# Fitting a minibinder to a Clostridium acyltransferase

The surface this 81-residue minibinder covers, on an acyltransferase from Clostridium, is a short helix and the loop leading into it. Positively charged arginines sit there beside a strip of hydrophobic side chains, and the binder lays its first and third helices across them.

Target sequence: MHRILEGITRCLRLVLKNVFLNKISGAYIVPERVRRVLYRLFGMKIGKARIKPNCFFEGNSLDKVKIMDGVFINYGCFFSCNADVTIGKNSTIGFQVCFCTSTHELGDEKQRAGKSIGTPIHIGTGVWIGARAIILPGVKIGHGAVIASGAIVSKDCLPNKVYAGVPAVIVKELK

Starting binder: SNPKNFPLMKQINANFEELGDLIVEFGQLKAAGSPKAPKVYAQVQAKEAIIQKKINKLDPADAPAYEIELGMWKMIAQAIA

This is the structural model for those sequences.
């Protein structure tokens, strides 16, 4: 009885912590500066950045998320936080972008999704990621790169290039 | 919004930024069990009072949004305390 009650109480605390992180802190009524402080209290390393409502973070803490000064993150972005996500200074993130740090080792035909692994995502300085892009595990995006809307980025991106498509490939050079 | 209020609104916004930094510091000290936490909490409460005094000088049409935000900060600080 005592151990069961302790287990239920701990589960409720974790659920409530996730609700405060994702549903309360991300609510439209919460001013951006209040949201920023709430995320800091959950462990995020965040400078003078703007994060719009309705972003979702897996888990109960943000200690693997680092957002530098001047970053803008639009509505409804998703963060898989089982490895570090770093977004460099002055980068602009479109709405509903997915930062996916989680993958699996390839298993056999009985279960293709094998051992869970996480690899970090690094977004450089001055990057522009278009809406609904998906950034896959372990990707590094070089400074000043542009990721077109809807792209699936499965490999590192060179600085000052435009990447587009599924999978994302270079479509334009930038100065 | 009344342009006459812009200098006061700028002061309120700057004080909200400072309040946010104090609340983060308080939360970190409280989580660490630091004996410094009560002193920083007193600074939080003092900043809240300064902000309330400035809001009280705003035209009535401009005050409600700031009152709501100050209330949110107070609830966050109280939850940490």
């Amino acid at each position: 009885m005592h151990r069961i009650l302790e287990g239920i109480t701990r589960c409720l605390r974790l659920v409530l912590k996730n609700v405060f992180l994702n549903k309360i802190s991300g609510a439209y009524i919460v001013p951006e500066r209040v949201r920023r402080v709430l995320y800091r209290l959950f462990g995020m390393k965040i400078g003078k950045a703007r994060i719009k409502p309705n972003c979702f973070f897996e888990g109960n803490s943000l200690d693997k998320v680092k957002i530098m000064d001047g970053v803008f993150i639009n509505y409804g972005c998703f963060f898989s936080c089982n490895a570090d996500v770093t977004i460099g200074k002055n980068s602009t993130i479109g709405f509903q972008v997915c930062f996916c740090t989680s993958t699996h080792e390839l298993g056999d035909e009985k279960q293709r999704a094998g051992k869970s692994i996480g690899t970090p995502i690094h977004i450089g300085t001055g990057v522009w990621i278009g809406a609904r892009a998906i950034i896959l595990p372990g990707v590094k995006i070089g400074h000043g790169a542009v990721i077109a809307s809807g792209a699936i980025v499965s490999k590192d991106c060179l600085p000052n290039k435009v990447y587009a498509g599924v999978p994302a490939v270079i479509v334009k050079e930038l100065k | 919004s009344n342009p006459k209020n812009f200098p006061l609104m700028k002061q309120i916004n700057a004080n909200f930024e400072e309040l946010g930094d104090l609340i983060v510091e308080f939360g970190q000290l409280k989580a660490a069990g630091s004996p410094k936490a009560p002193k920083v909490y007193a600074q939080v409460q003092a900043k809240e009072a300064i902000i309330q005094k400035k809001i009280n000088k705003l035209d009535p049409a401009d005050a409600p949004a700031y009152e709501i935000e100050l209330g949110m900060w107070k609830m966050i600080a109280q939850a940490i305390a």

Each mutant was made from the working design, meaning the best binder up to that point, and every change was to the binder. All structures and outcomes here were computed, and none was confirmed by experiment.

## 1. E17R and I76E

In the binder's first helix, E17 lay against target R33 and formed a salt bridge with R36. In its third, I76 rested on target L38. The mutant was predicted to underperform the working design by a wide margin.

No reliable binding arrangement emerged. Either change could have been responsible, since one put a positive charge beside arginines and the other put an acid against a leucine.

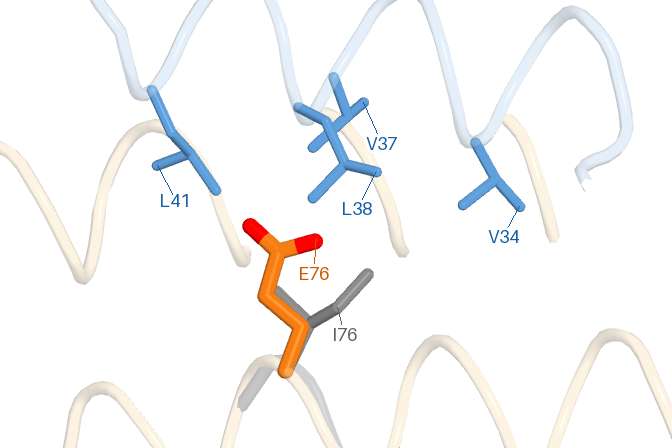
I76E overlaid on the earlier pose, with the old side chain gray, the new one orange and target V34, V37, L38 and L41 blue. Dashes in these pictures mark polar contacts in a single prediction; only those that persist from model to model count as bonds in the text.

## 2. V24A and Y66H

V24, in the first helix, packed against target V37 and R40, while Y66, in the third, only grazed target R33. The predicted verdict on binding was unfavorable.

A24 just brushed target V37, R40 and L41, and H66 made no lasting contact. Alanine probably left the hydrophobic patch underfilled, and a new salt bridge from binder E17 to target R33 did not make up for the two changes.

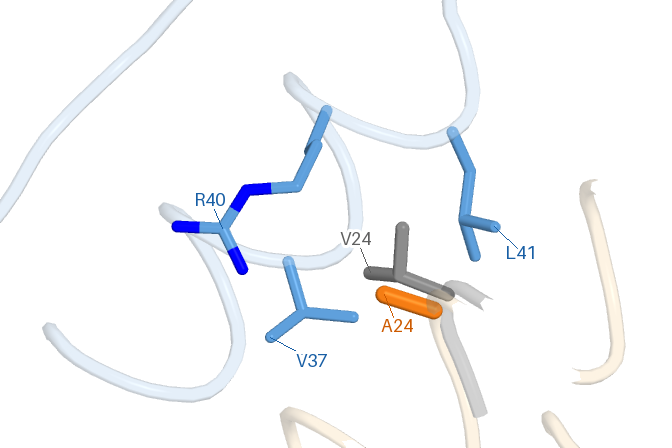
V24A beside target V37, R40 and L41.

## 3. F16R and E69Q

F16, in the first helix, leaned on target R33. From the third helix, E69 formed a salt bridge with that arginine and packed against it and target P31 and V34. The modelled complex was likely much looser than with the working design.

The binder could not be placed with confidence. Removing an acid while adding an arginine plausibly turned attraction to target R33 into repulsion.

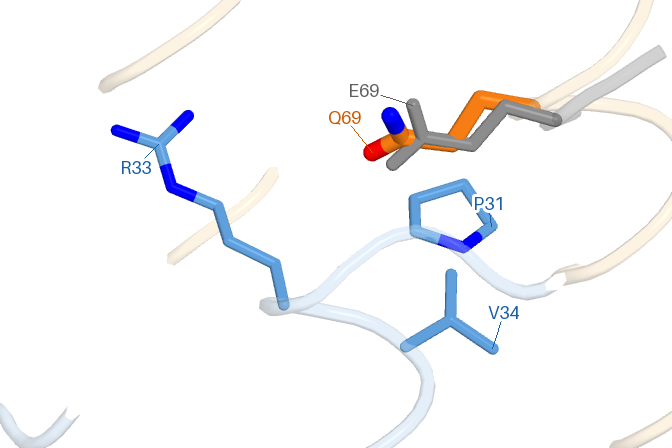
E69Q with target P31, R33 and V34.

## 4. I23V and Y66H

Both residues sat at the fringe of the interface, I23 of the first helix skimming target V37 and L41, and Y66 skimming target R33. With these changes in place, predicted binding fell.

V23 kept its faint contacts and H66 had no steady partner. Binder E17 gained a salt bridge to target R33, while binder D21 lost one to target R40. Y66H was a suspect because mutant 2 shared it, but it was never tested alone.

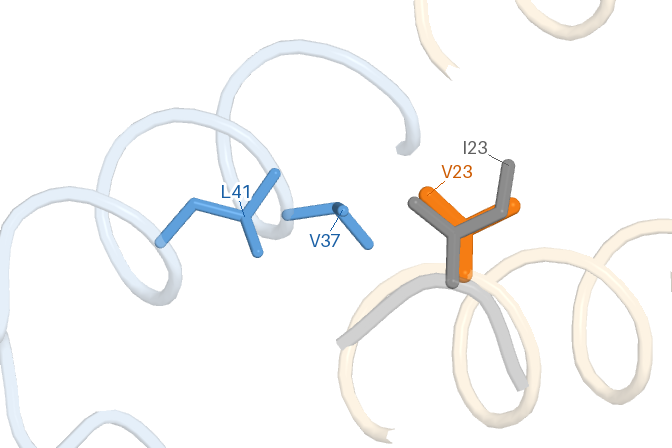
I23V near target V37 and L41.

## 5. F16P and E17Q

These neighbors both packed against target R33, and E17 also paired with target R36. The binder's hold was expected to loosen sharply.

The prediction settled on no trustworthy pose. Proline lacks the backbone hydrogen that a helix needs for hydrogen bonding and may have distorted the first helix, while glutamine could not form a salt bridge.

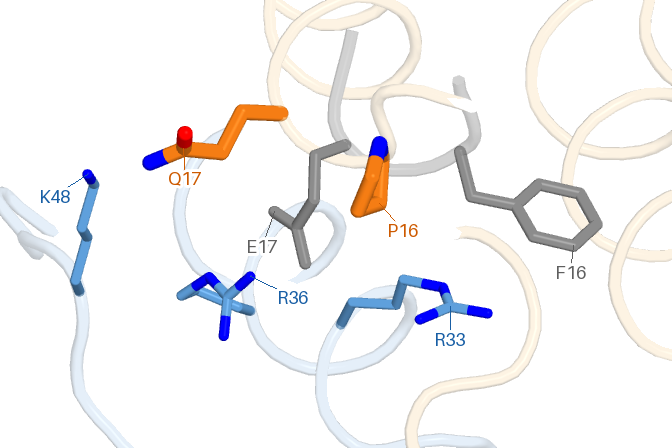
F16P and E17Q overlaid on the earlier pose, with target R33, R36 and K48.

## 6. D21Y and E69S

D21, in the first helix, made a salt bridge to target R40, and E69 made one to target R33. The computed effect on binding was strongly unfavorable.

The binder's position became uncertain. Each contacting helix had given up an acid, probably leaving the target's arginines short of partners.

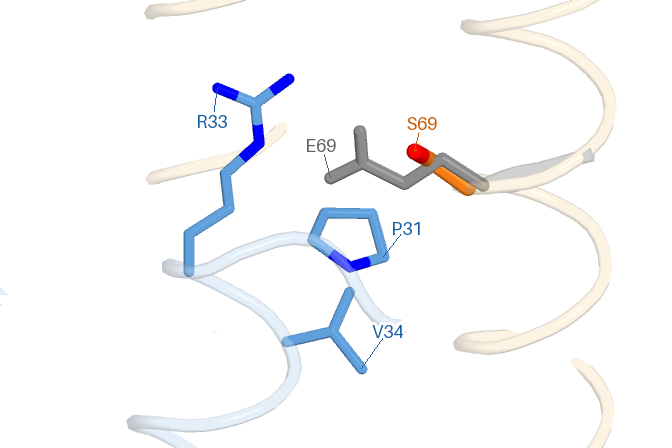
E69S overlaid on the earlier pose, with target P31, R33 and V34.

## 7. F16I and I80V

F16 lay against target R33, and I80, at the end of the third helix, met target L41. This binder was predicted to fall far short of the working design.

I16 still packed against the arginine, but V80 scarcely reached the leucine. Those modest differences did not fully explain so large a drop. Perhaps a flat aromatic ring suited arginine better than a branched side chain did.

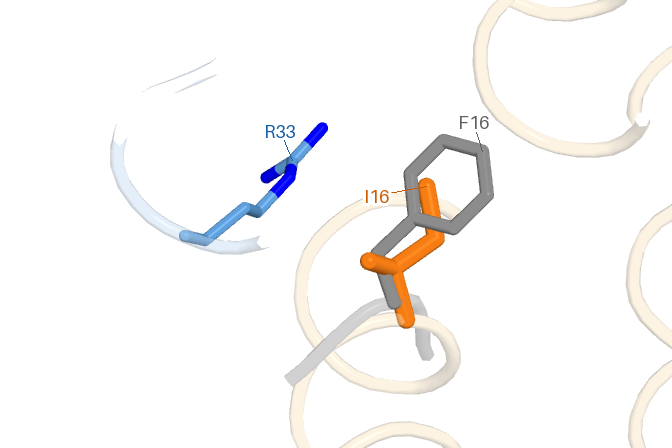
F16I next to target R33.

## 8. N13E and E69V

N13, in the first helix, hydrogen-bonded to target R33, the salt-bridge partner of binder E69. The modelled verdict was heavily unfavorable.

No dependable pose was found, although the binder's net charge was unchanged. An acid at position 13 apparently could not stand in for the one at 69, suggesting that placement mattered.

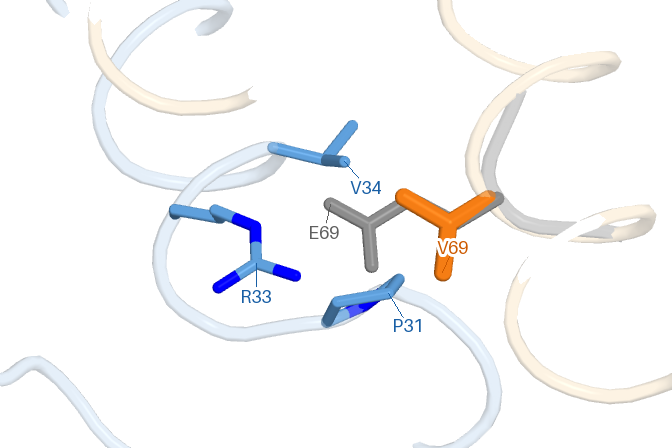
E69V overlaid on the earlier pose, with target P31, R33 and V34.

## 9. E17L and I23L

E17 touched target R33 and bridged to R36, while I23 lightly met target V37 and L41. The resulting complex was predicted to be far looser.

L17 kept the packing against target R33 but had no charge to offer R36, and L23 only brushed target L41. Hydrophobic contact seemed a poor substitute for the salt bridge.

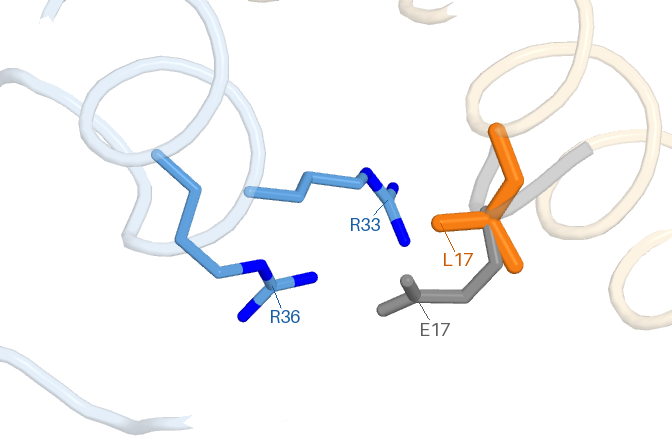
E17L with target R33 and R36.

## 10. W73M and I76V

In the third helix, W73 covered target R33, V34 and V37, and I76 sat on target L38. With both replaced, predicted binding rose, and this mutant became the working design.

M73 and V76 kept the same partners. Binder E17 gained a salt bridge to target R33, binder I23 settled onto target V37, and binder M72 picked up target V34 as binder E69 let go of it. Smaller hydrophobic side chains may have let the helices seat more snugly, though neither change could be credited alone.

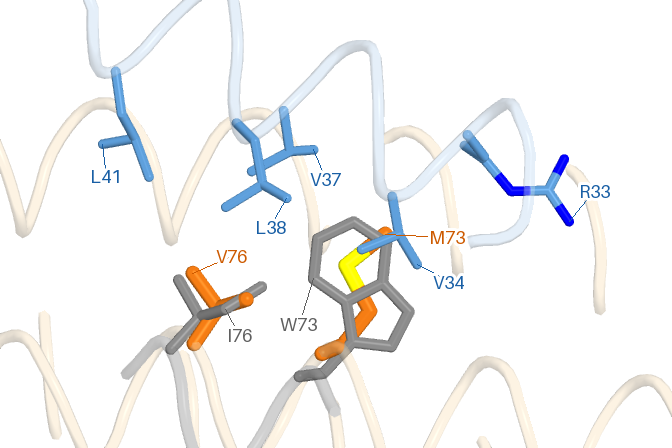
W73M and I76V among target R33, V34, V37, L38 and L41.

## 11. G20N and V24R

In the new working design, G20 of the first helix made glancing contact with target V37 and R40, and V24 packed against target R40 and L41. Given these changes, the binder's grip was expected to slacken greatly.

The complex could not be modelled with confidence. Asparagine may have crowded a spot where glycine left room, and the new arginine may have been repelled by target R40.

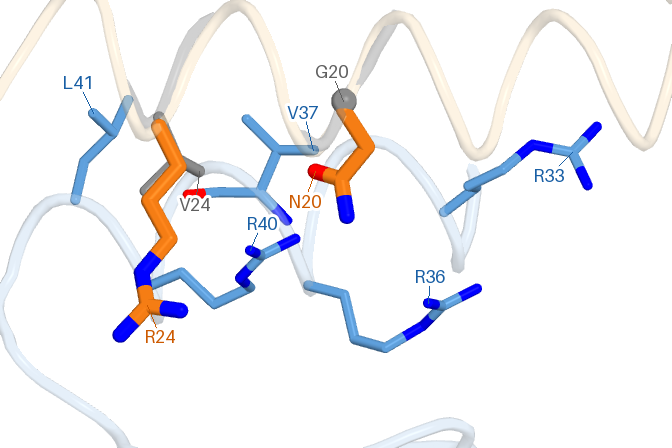
G20N and V24R overlaid on the earlier pose, with target R33, R36, V37, R40 and L41.

## 12. V24P and E69Q

V24 rested on target R40 and L41, while E69 lay against target P31 and formed its salt bridge with R33. The predicted effect on binding was severely unfavorable.

There was no convincing pose to inspect. Proline probably strained the first helix, and glutamine preserved the shape of glutamate without its charge.

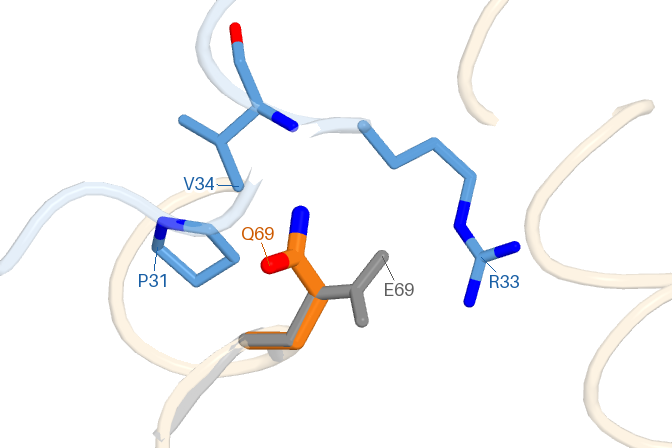
E69Q beside target P31, R33 and V34.

## 13. N13D and D59E

N13 still hydrogen-bonded to target R33, whereas D59 lay in a binder loop with no regular target contact. The mutant was predicted to outbind the working design and took its place, carrying W73M and I76V along.

D13 formed a salt bridge with target R33, and E59 remained uninvolved. Aspartate is about the size of asparagine, so it plausibly added attraction without disturbing the fit. The contacts pointed to position 13, but a contribution from D59E could not be excluded.

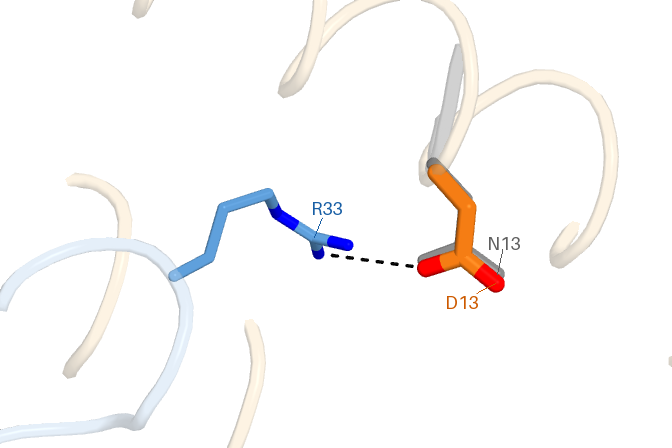
N13D next to target R33.

## 14. D13L and E17Q

Both acids now formed salt bridges with target R33, and E17 also reached target R36. The computed verdict went strongly against the mutant.

Where the binder would sit was unclear. Neither replacement was charged, so this stretch of helix had presumably lost its pull on the two arginines.

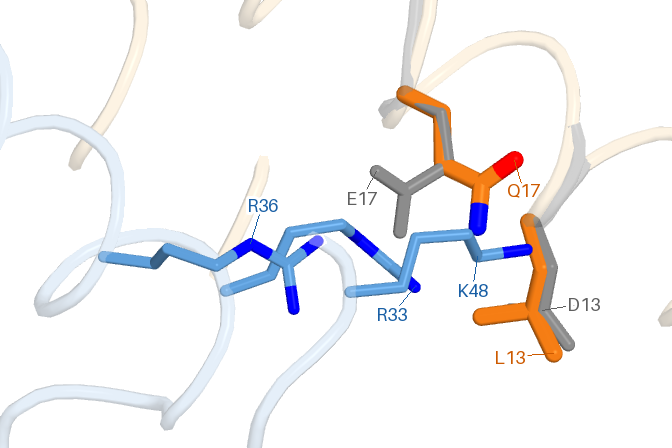
D13L and E17Q overlaid on the earlier pose, with target R33, R36 and K48.

## 15. E17N and E69S

E17 and E69 converged on target R33 from different helices, with E17 also bridging to target R36. The predicted complex was likely much weaker than with the working design.

No well-defined pose emerged. Both new side chains were shorter and neutral, and binder D13 apparently could not make up for them.

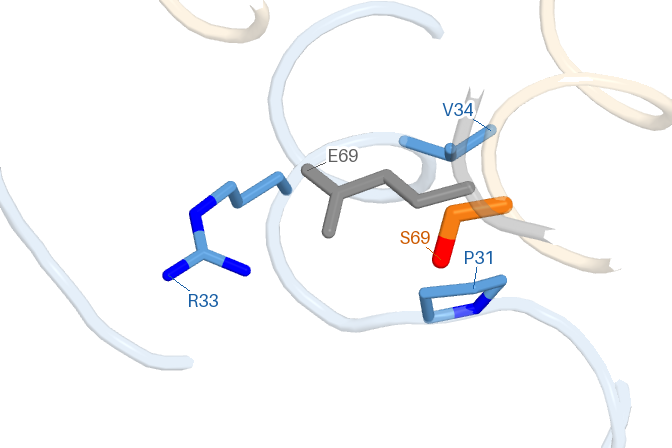
E69S near target P31, R33 and V34.

## 16. E69M and I80M

Along the third helix, E69 engaged target P31 and R33, and I80 touched target L41. With methionine at both positions, predicted binding dropped steeply.

The binder's placement was too uncertain to assign contacts. Methionine had the reach of glutamate but no charge, making the missing salt bridge a likely cause.

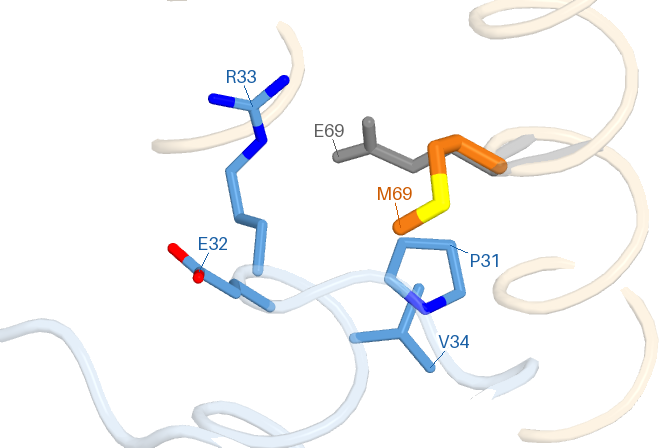
E69M overlaid on the earlier pose, with target P31, E32, R33 and V34.

## 17. F16W and I68K

F16 packed against target R33, and I68, in the third helix, grazed target P31. The binder's hold was predicted to weaken greatly.

Yet W16 touched target R33 and V34, while K68 packed against target P31 and hydrogen-bonded to the backbone of I29. Binder I23 gained target L41, though binder M73 lost its packing on target R33. The contacts did not readily explain the result. The larger ring may have displaced M73, or lysine may have been unwelcome near a positive surface.

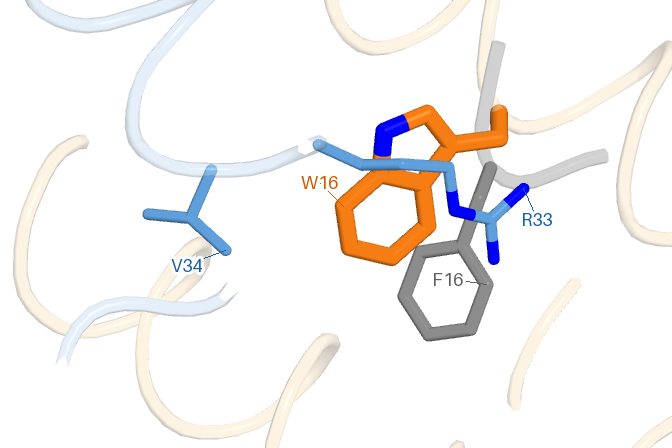
F16W with target R33 and V34.

## 18. E17V and I80L

E17 held salt bridges to target R33 and R36, and I80 rested on target L41. The modelled effect on binding was highly unfavorable.

L80 kept its contact, but V17 only skimmed target R33 and made neither salt bridge. Losing the acid was the likelier cause, in keeping with every other replacement at position 17.

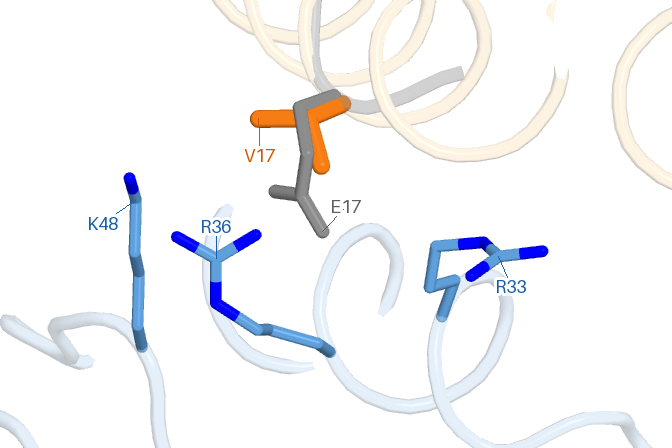
E17V with target R33, R36 and K48.

## What this target wants from a binder

The best design was mutant 13, which carried N13D, D59E, W73M and I76V and was predicted to bind far better than the starting binder.

Final sequence: SNPKNFPLMKQIDANFEELGDLIVEFGQLKAAGSPKAPKVYAQVQAKEAIIQKKINKLEPADAPAYEIELGMMKMVAQAIA

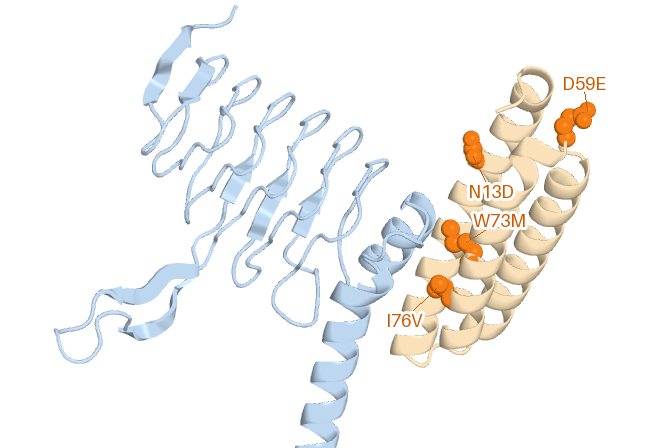
The final complex, with the target pale blue, the binder pale orange and the side chains that differ from the start as orange spheres.

Above all, the predictions favored acids placed to meet the target's arginines. Binder D13, E17 and E69 surrounded target R33, with E17 also reaching target R36, and binder D21 paired with target R40. Every mutant that replaced E17 or E69 fared far worse, although changes always came in pairs, so the role of each position remained an inference.

They also favored hydrophobic side chains of moderate size. In the third helix, M72 covered target I29, P31 and V34, M73 covered target R33, V34 and V37, and V76 and I80 met target L38 and L41, respectively. In the first, F16, I23 and V24 lay against target R33, V37 and R40 in turn, and no mutant replacing any of those three, or I80, came out ahead.

The predictions argued against neutralizing the interface acids, adding positive charge near the arginines, putting an acid on the hydrophobic strip or introducing proline into the first helix. They preferred a binder with matched charges and well-fitted packing, and extra bulk or extra contacts were no guarantee of a gain.